An isoleucine on a strand of riboflavin synthase, our target, is where the binding loops of this nanobody converge. To one side lie small residues, a serine, an alanine and a glycine; elsewhere around it, glutamates mingle with arginines. What should a binder offer such a surface?

The target's sequence is: MFTGIVEETGEIISFAEGAESWRLVIRAERVLSDLGIGDSLACNGCCLTVVEIQGNQLSFDLLDETVRLTSLAGLQPGDLINLERSLAANGRFGGHVVSGHVDATGEILVFEERGKNHYLKIRTPAEFRQYLIYKGSIAIDGMSLTVAEVHDDSLAVWLIPHTLEITNLRNRRAGEIVNLEFDLLAKYVERMLAAKEQ

The starting nanobody is: QVQLQESGGGLVQAGDSLRLSCTTSGSTRRIFARGWFRQAPGEEREFGASIIPSGTAYYADSVKGRFTISRDNAKNTVYLQMNSLKAEDTAVYYCAAGRNNRVREVESYQYWGQGTQVTVSS

In silico complex, binder last:
């Protein structure tokens, strides 16, 4: 369970196919202080289990399905990756409920400075349009963000400069692929409505 | 090393359809995007379409609605179905494969086929 409040960016060291799984190795700093083997870490919004810690490097084993359904395999050594530890029992709930189970990928259509803030527009898969709510929440690469615009095949959000400084957005640009997780509340509402209709 | 082999090009009439195929051999485990670019005489290669492992497809505005990219992972093959062809679709079509997250950019593709000519006559 995560909140979509990114704690730091890590750096991709390697991402390679092994004998039975894919191995992702990242460099981190802040999240290491209270992280052990077997713990969960959201990496660009994808919940991964730590299988090895060596110095400032974390290793994860990924299933083929995880690699196929996310943008993780498109990351290269040196790329930034958003990191968030699981919510502590006494922790603050700063964003929204983020499961760490990526629903889809989206494409950055527009990313540009407008006045004091930045405008980010993301192409979204049509089958997920029903989960986008004006002023609702979405997780983009594990960042809890407020939906400012909803269109048939896209959404837009506004970003303050601080968000760029602490997340992978400082190195993102149009044309890049990001992970999307739609709000869990919207999914439950849809299921309850479907159950009532028989 | 990754090698790409295109097939299916040819001469067709405007309004016709044509299906291109691209078979990938060699190690494909590091490929994130596979796609099609095209180059008319005297012009630079331009993005046509691409597909990522999830099945999500991306299209240039000039071909959206007329072209469909698809894949058969068992055969390591990517297809480009081109419908309602126009004279301006005449170009050499290149299959490409790339490892990074920018699926529309020529520079993001490290592996290229030799190209197959598509000629659309009126």

None of these binders has been made or tested; structures and binding effects alike are predictions. Numbering runs sequentially along each chain, with no antibody scheme, which makes our isoleucine Ile177. Each candidate carries substitutions in the binder and is compared with the incumbent, the best design so far.

Is phenylalanine 32 to tyrosine expected to enhance affinity or reduce it? It is expected to reduce it greatly. Phe32, in CDR1, rests against the target's Ser71, Ala73, Gly74 and Ile177, and with tyrosine the binder has no reliable placement. Perhaps this snug patch offers the added hydroxyl neither room nor a partner.

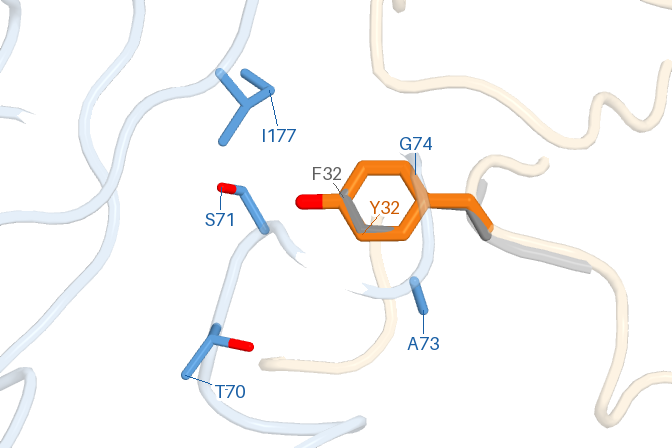
Phenylalanine 32 to tyrosine, with the old side chain gray, the new one orange, and the target's Ser71, Ala73, Gly74 and Ile177 blue. The close-ups each come from a single predicted structure, whose polar contacts are dashed; only those that persist from model to model count as bonds in the text.

If we introduce asparagine 101 to arginine, should we expect the binder to improve? No, expect a steep decline. Asn101, in CDR3, nestles against the target's Gly74 and Ile177, pairs backbone to backbone with both, and hydrogen-bonds through its side chain to the Ile177 backbone. Arginine leaves the complex uncertain, plausibly because a long, charged chain disturbs so close an approach.

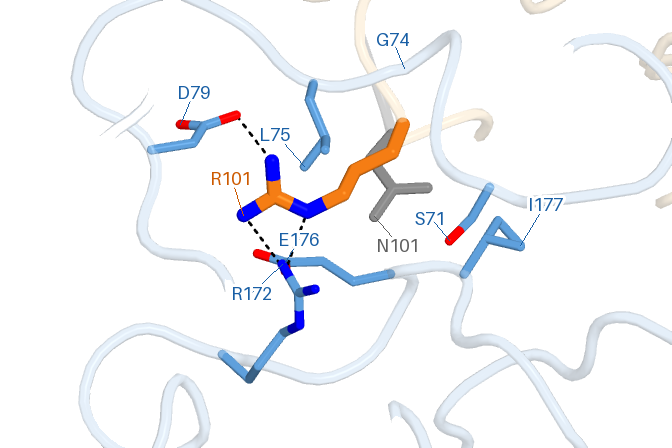
Asparagine 101 to arginine, beside the target's Gly74, Arg172 and Ile177.

Does asparagine 101 to leucine make the nanobody bind better? No, it is predicted to bind worse. Leucine is close to asparagine in size but cannot make its side-chain hydrogen bond. That may be the cost here, though the modelled complex is too uncertain to tell.

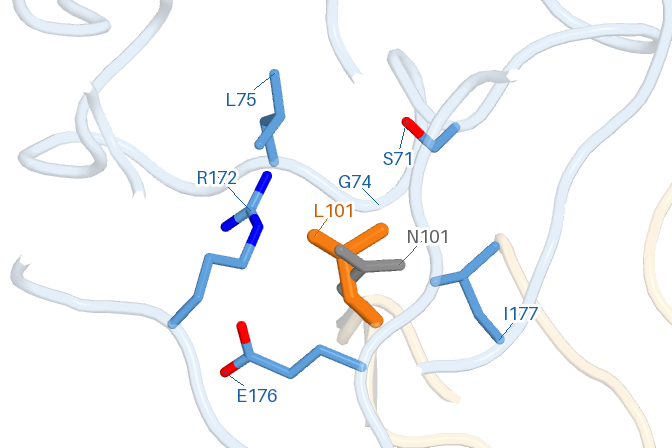
Asparagine 101 to leucine, with the target's Gly74, Leu75 and Ile177.

Does the arginine 99 to leucine candidate bind less or more avidly than the incumbent? More avidly, by prediction. This CDR3 position makes a backbone hydrogen bond to the target's Gln76 both before and after, so the contacts do not explain the gain. Shedding a flexible, charged side chain with no salt bridge to the target might help. Leu99 is carried forward.

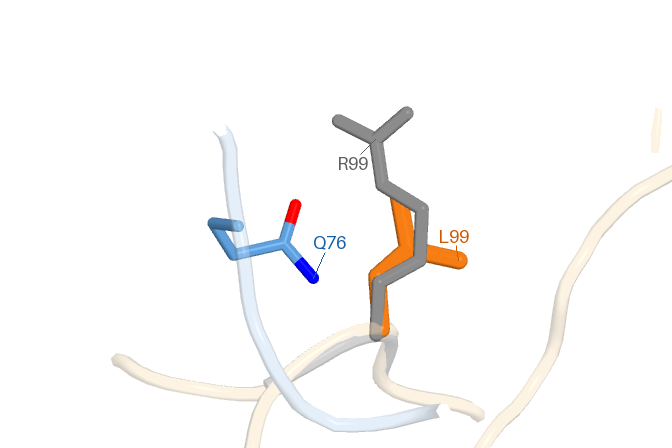
Arginine 99 to leucine, next to the target's Gln76.

Would you expect arginine 104 to isoleucine to loosen the binder's hold? Yes, the modelled hold loosens sharply. Arg104, in CDR3, lies against the target's Glu107 and forms a salt bridge with it, while sitting near the like charge of the target's Arg123. Isoleucine removes both attraction and repulsion, and no convincing complex remains, suggesting that the bridge outweighs the awkward neighbour.

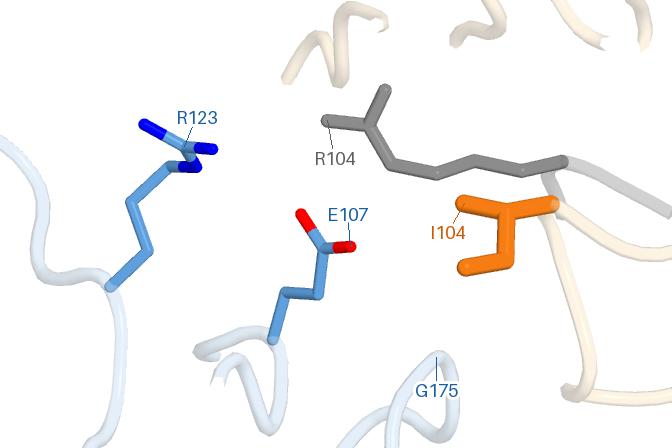
Arginine 104 to isoleucine, with the target's Glu107, Arg123 and Gly175.

What does asparagine 101 to arginine do to binding now that Leu99 is present? It severely impairs predicted binding again. The incumbent's Asn101 still holds the target's Gly74 and Ile177, and arginine still yields no dependable arrangement. Removing a nearby positive charge from the loop apparently does not make this one acceptable.

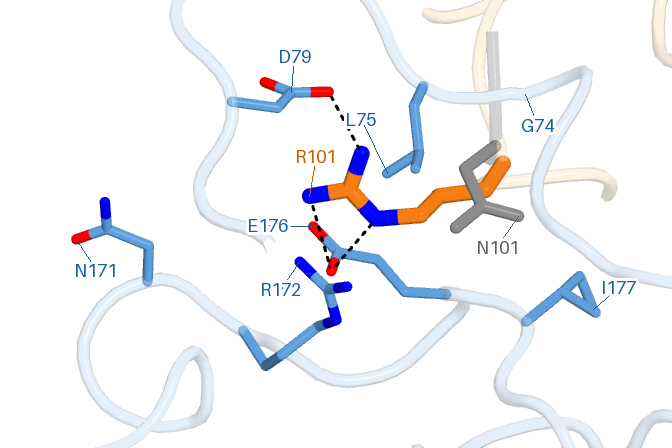
Asparagine 101 to arginine, among the target's Gly74, Asp79, Arg172 and Ile177.

Are arginine 30 to alanine and phenylalanine 32 to leucine, together, expected to raise or lower affinity? They are expected to lower it greatly. In the incumbent's CDR1, Arg30 leans on the target's Phe15 and Trp22 and hydrogen-bonds to the backbones of Phe15, Ala73 and Leu75, while Phe32 covers the patch of small residues. Alanine lacks that reach and leucine that flat face. The candidate's position is unresolved, and we cannot divide the blame.

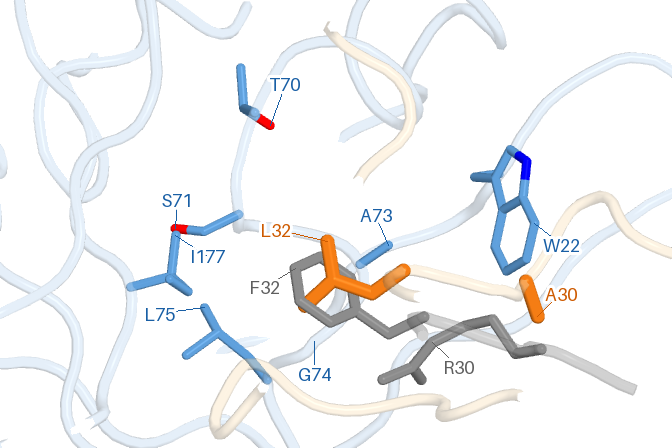
Arginine 30 to alanine and phenylalanine 32 to leucine, with the target's Trp22, Ser71, Ala73 and Gly74.

If we introduce serine 54 to arginine, should we expect improvement? No, expect a large decline. Ser54, in CDR2, shares a backbone hydrogen bond with the target's helical Arg68. With arginine the binder cannot be placed with confidence; bulk, or a positive charge close to Arg68, could be responsible.

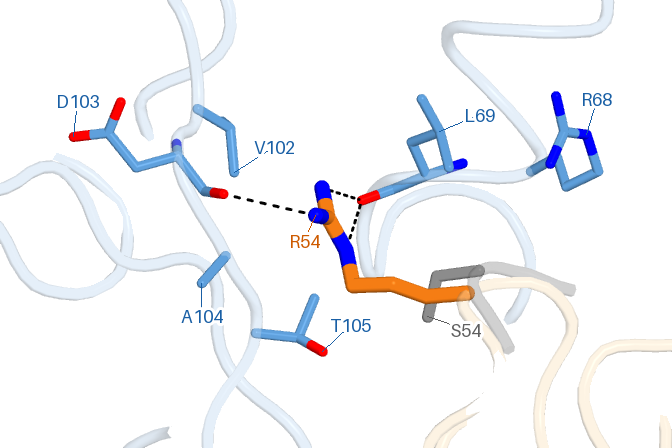
Serine 54 to arginine, near the target's Arg68, Leu69 and Thr105.

Does pairing asparagine 101 to glycine with arginine 102 to tyrosine make binding better? No, computed binding is far worse. In CDR3, Arg102 lies along the target's Arg173 and Glu176, forming a salt bridge with the latter. Tyrosine gives up that charge, while glycine removes Asn101's side chain and may slacken the loop. Either could explain why no clear binding mode emerges.

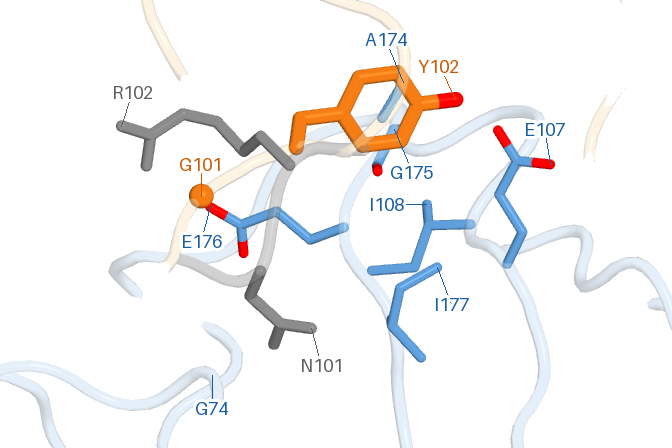
Asparagine 101 to glycine and arginine 102 to tyrosine, laid onto the earlier design's pose beside the target's Gly74, Glu176 and Ile177.

With phenylalanine 32 to leucine and serine 54 to asparagine, does the candidate bind less or more avidly? Much less avidly, the prediction says. The binder's ring over the target's Ser71, Ala73 and Gly74 is gone, and the complex is too doubtful to show whether the backbone bond to Arg68 survives. Leu32 now figures in two poor candidates, which invites suspicion without isolating it.

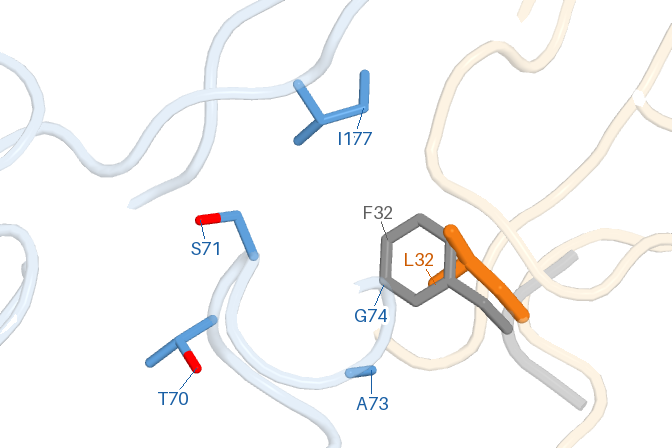
Phenylalanine 32 to leucine, against the target's Ser71, Ala73, Gly74 and Ile177.

Would you expect isoleucine 52 to threonine to weaken the grip? Yes, the predicted grip is far weaker. Ile52, in CDR2, only grazes the target's Thr105. Threonine makes no lasting contact, and over in CDR3 the binder's Asn100 loses its packing against the target's Gln76. We might infer that the larger hydrophobic side chain helps hold the loops in position.

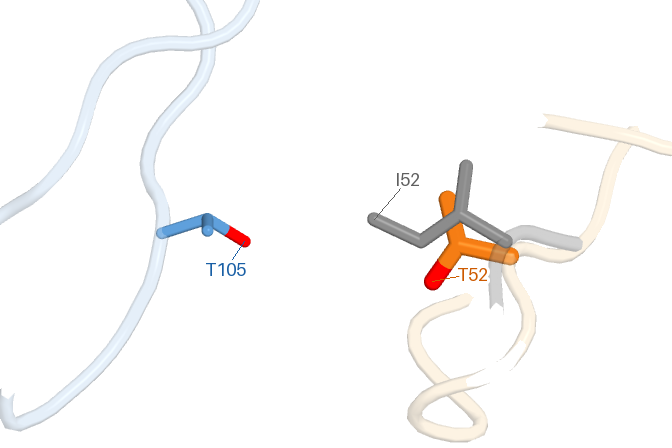
Isoleucine 52 to threonine, beside the target's Thr105.

What does threonine 56 to aspartate do to binding? It enhances predicted binding. Thr56, also in CDR2, hardly reaches the target's Thr105, whereas aspartate hydrogen-bonds to it. A carboxylate is a good acceptor for a threonine hydroxyl, which may account for the gain. Asp56 joins Leu99 in the incumbent.

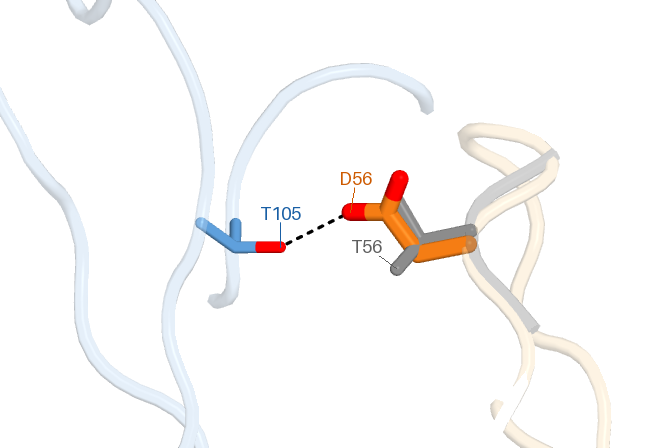
Threonine 56 to aspartate, beside the target's Thr105.

Is phenylalanine 32 to tryptophan, combined with arginine 102 to leucine, expected to enhance or reduce affinity? It is expected to reduce it greatly. Tryptophan may be too large for Phe32's seat on the target's Ser71, Ala73 and Gly74, and leucine cannot keep the salt bridge to the target's Glu176. There is no trustworthy structure, and the two effects cannot be separated.

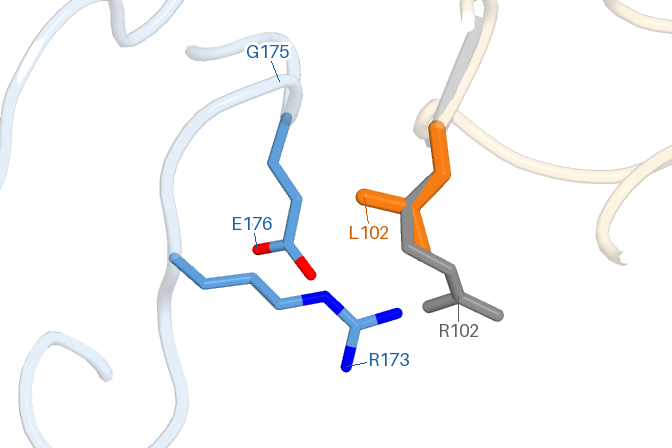
Arginine 102 to leucine, laid onto the earlier design's pose with the target's Arg173, Gly175 and Glu176.

If we introduce serine 54 to asparagine by itself, should we expect the binder to improve? Yes, improvement is expected. Asn54 keeps the backbone bond to the target's Arg68, and adds packing against Leu69 and a hydrogen bond to Thr105. A modest, neutral amide seems to reach partners that serine misses, without arginine's bulk or charge. This also points to Leu32 as the trouble in the earlier pairing, although the background differs. Asn54 stays.

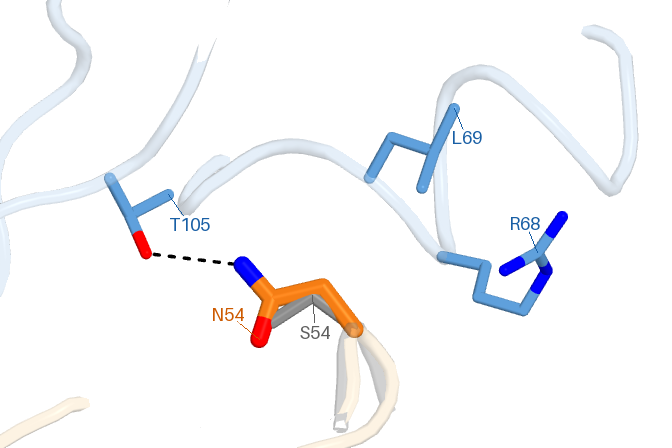
Serine 54 to asparagine, with the target's Arg68, Leu69 and Thr105.

Do tyrosine 58 to arginine and asparagine 101 to leucine together make the nanobody bind better? Yes, predicted binding goes up, and both are kept. In CDR2, Tyr58's packing against the target's Glu107 and Ile177 gives way to a salt bridge from Arg58 to Glu107, despite the target's nearby Arg123. Leu101 retains the backbone bonds to the target's Gly74 and Ile177 and fits against Ser71, Gly74, Leu75 and Glu176.

Elsewhere, the binder's Ile52 gains contact with the target's Ile177 and its Val103 gains a backbone bond to the target's Gly175, while Asp56 loses its bond to Thr105. Since Leu101 alone sets the starting design back, its value appears to depend on its surroundings, and neither substitution can claim the credit.

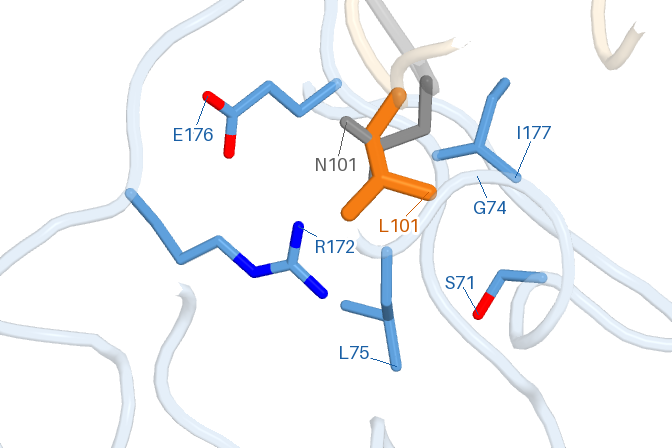
Asparagine 101 to leucine, among the target's Ser71, Gly74, Leu75, Glu176 and Ile177.

This candidate, carrying Asn54, Asp56, Arg58, Leu99 and Leu101, is the best overall. Its interface is confidently modelled, and it is predicted to bind far better than the starting design.

Its sequence is: QVQLQESGGGLVQAGDSLRLSCTTSGSTRRIFARGWFRQAPGEEREFGASIIPNGDARYADSVKGRFTISRDNAKNTVYLQMNSLKAEDTAVYYCAAGLNLRVREVESYQYWGQGTQVTVSS

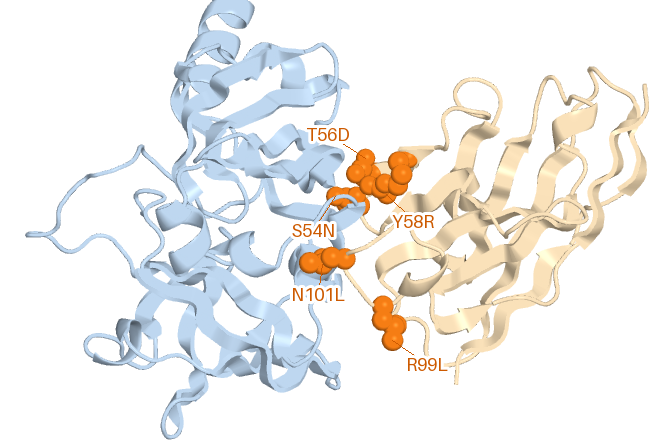
The whole final complex, with the target pale blue, the binder pale orange, and side chains that differ from the start as orange spheres.

What, then, does this target want? Around its Ile177 and Gly74, the predictions favor close packing from the binder's Phe32, Ile52 and Val103, along with backbone pairing from position 101. That position accommodates asparagine, or leucine in the company of the other retained substitutions. Nearby, they favor leucine at 99, and asparagine at 54 facing the target's Thr105. Aspartate at 56 helps when introduced, though its hydrogen bond does not persist.

Around this centre, the favored design sets arginines against the target's acids: Arg58 and Arg104 at Glu107, Arg102 at Glu176, and Arg29 at Glu17 and Asp64, while Arg30 rests on the target's Trp22. The predictions disfavor arginine at 54 or 101, tyrosine at 32, threonine at 52 and isoleucine at 104. On the less direct evidence of paired substitutions, they also argue against other replacements for Phe32 and against giving up Arg30 or Arg102.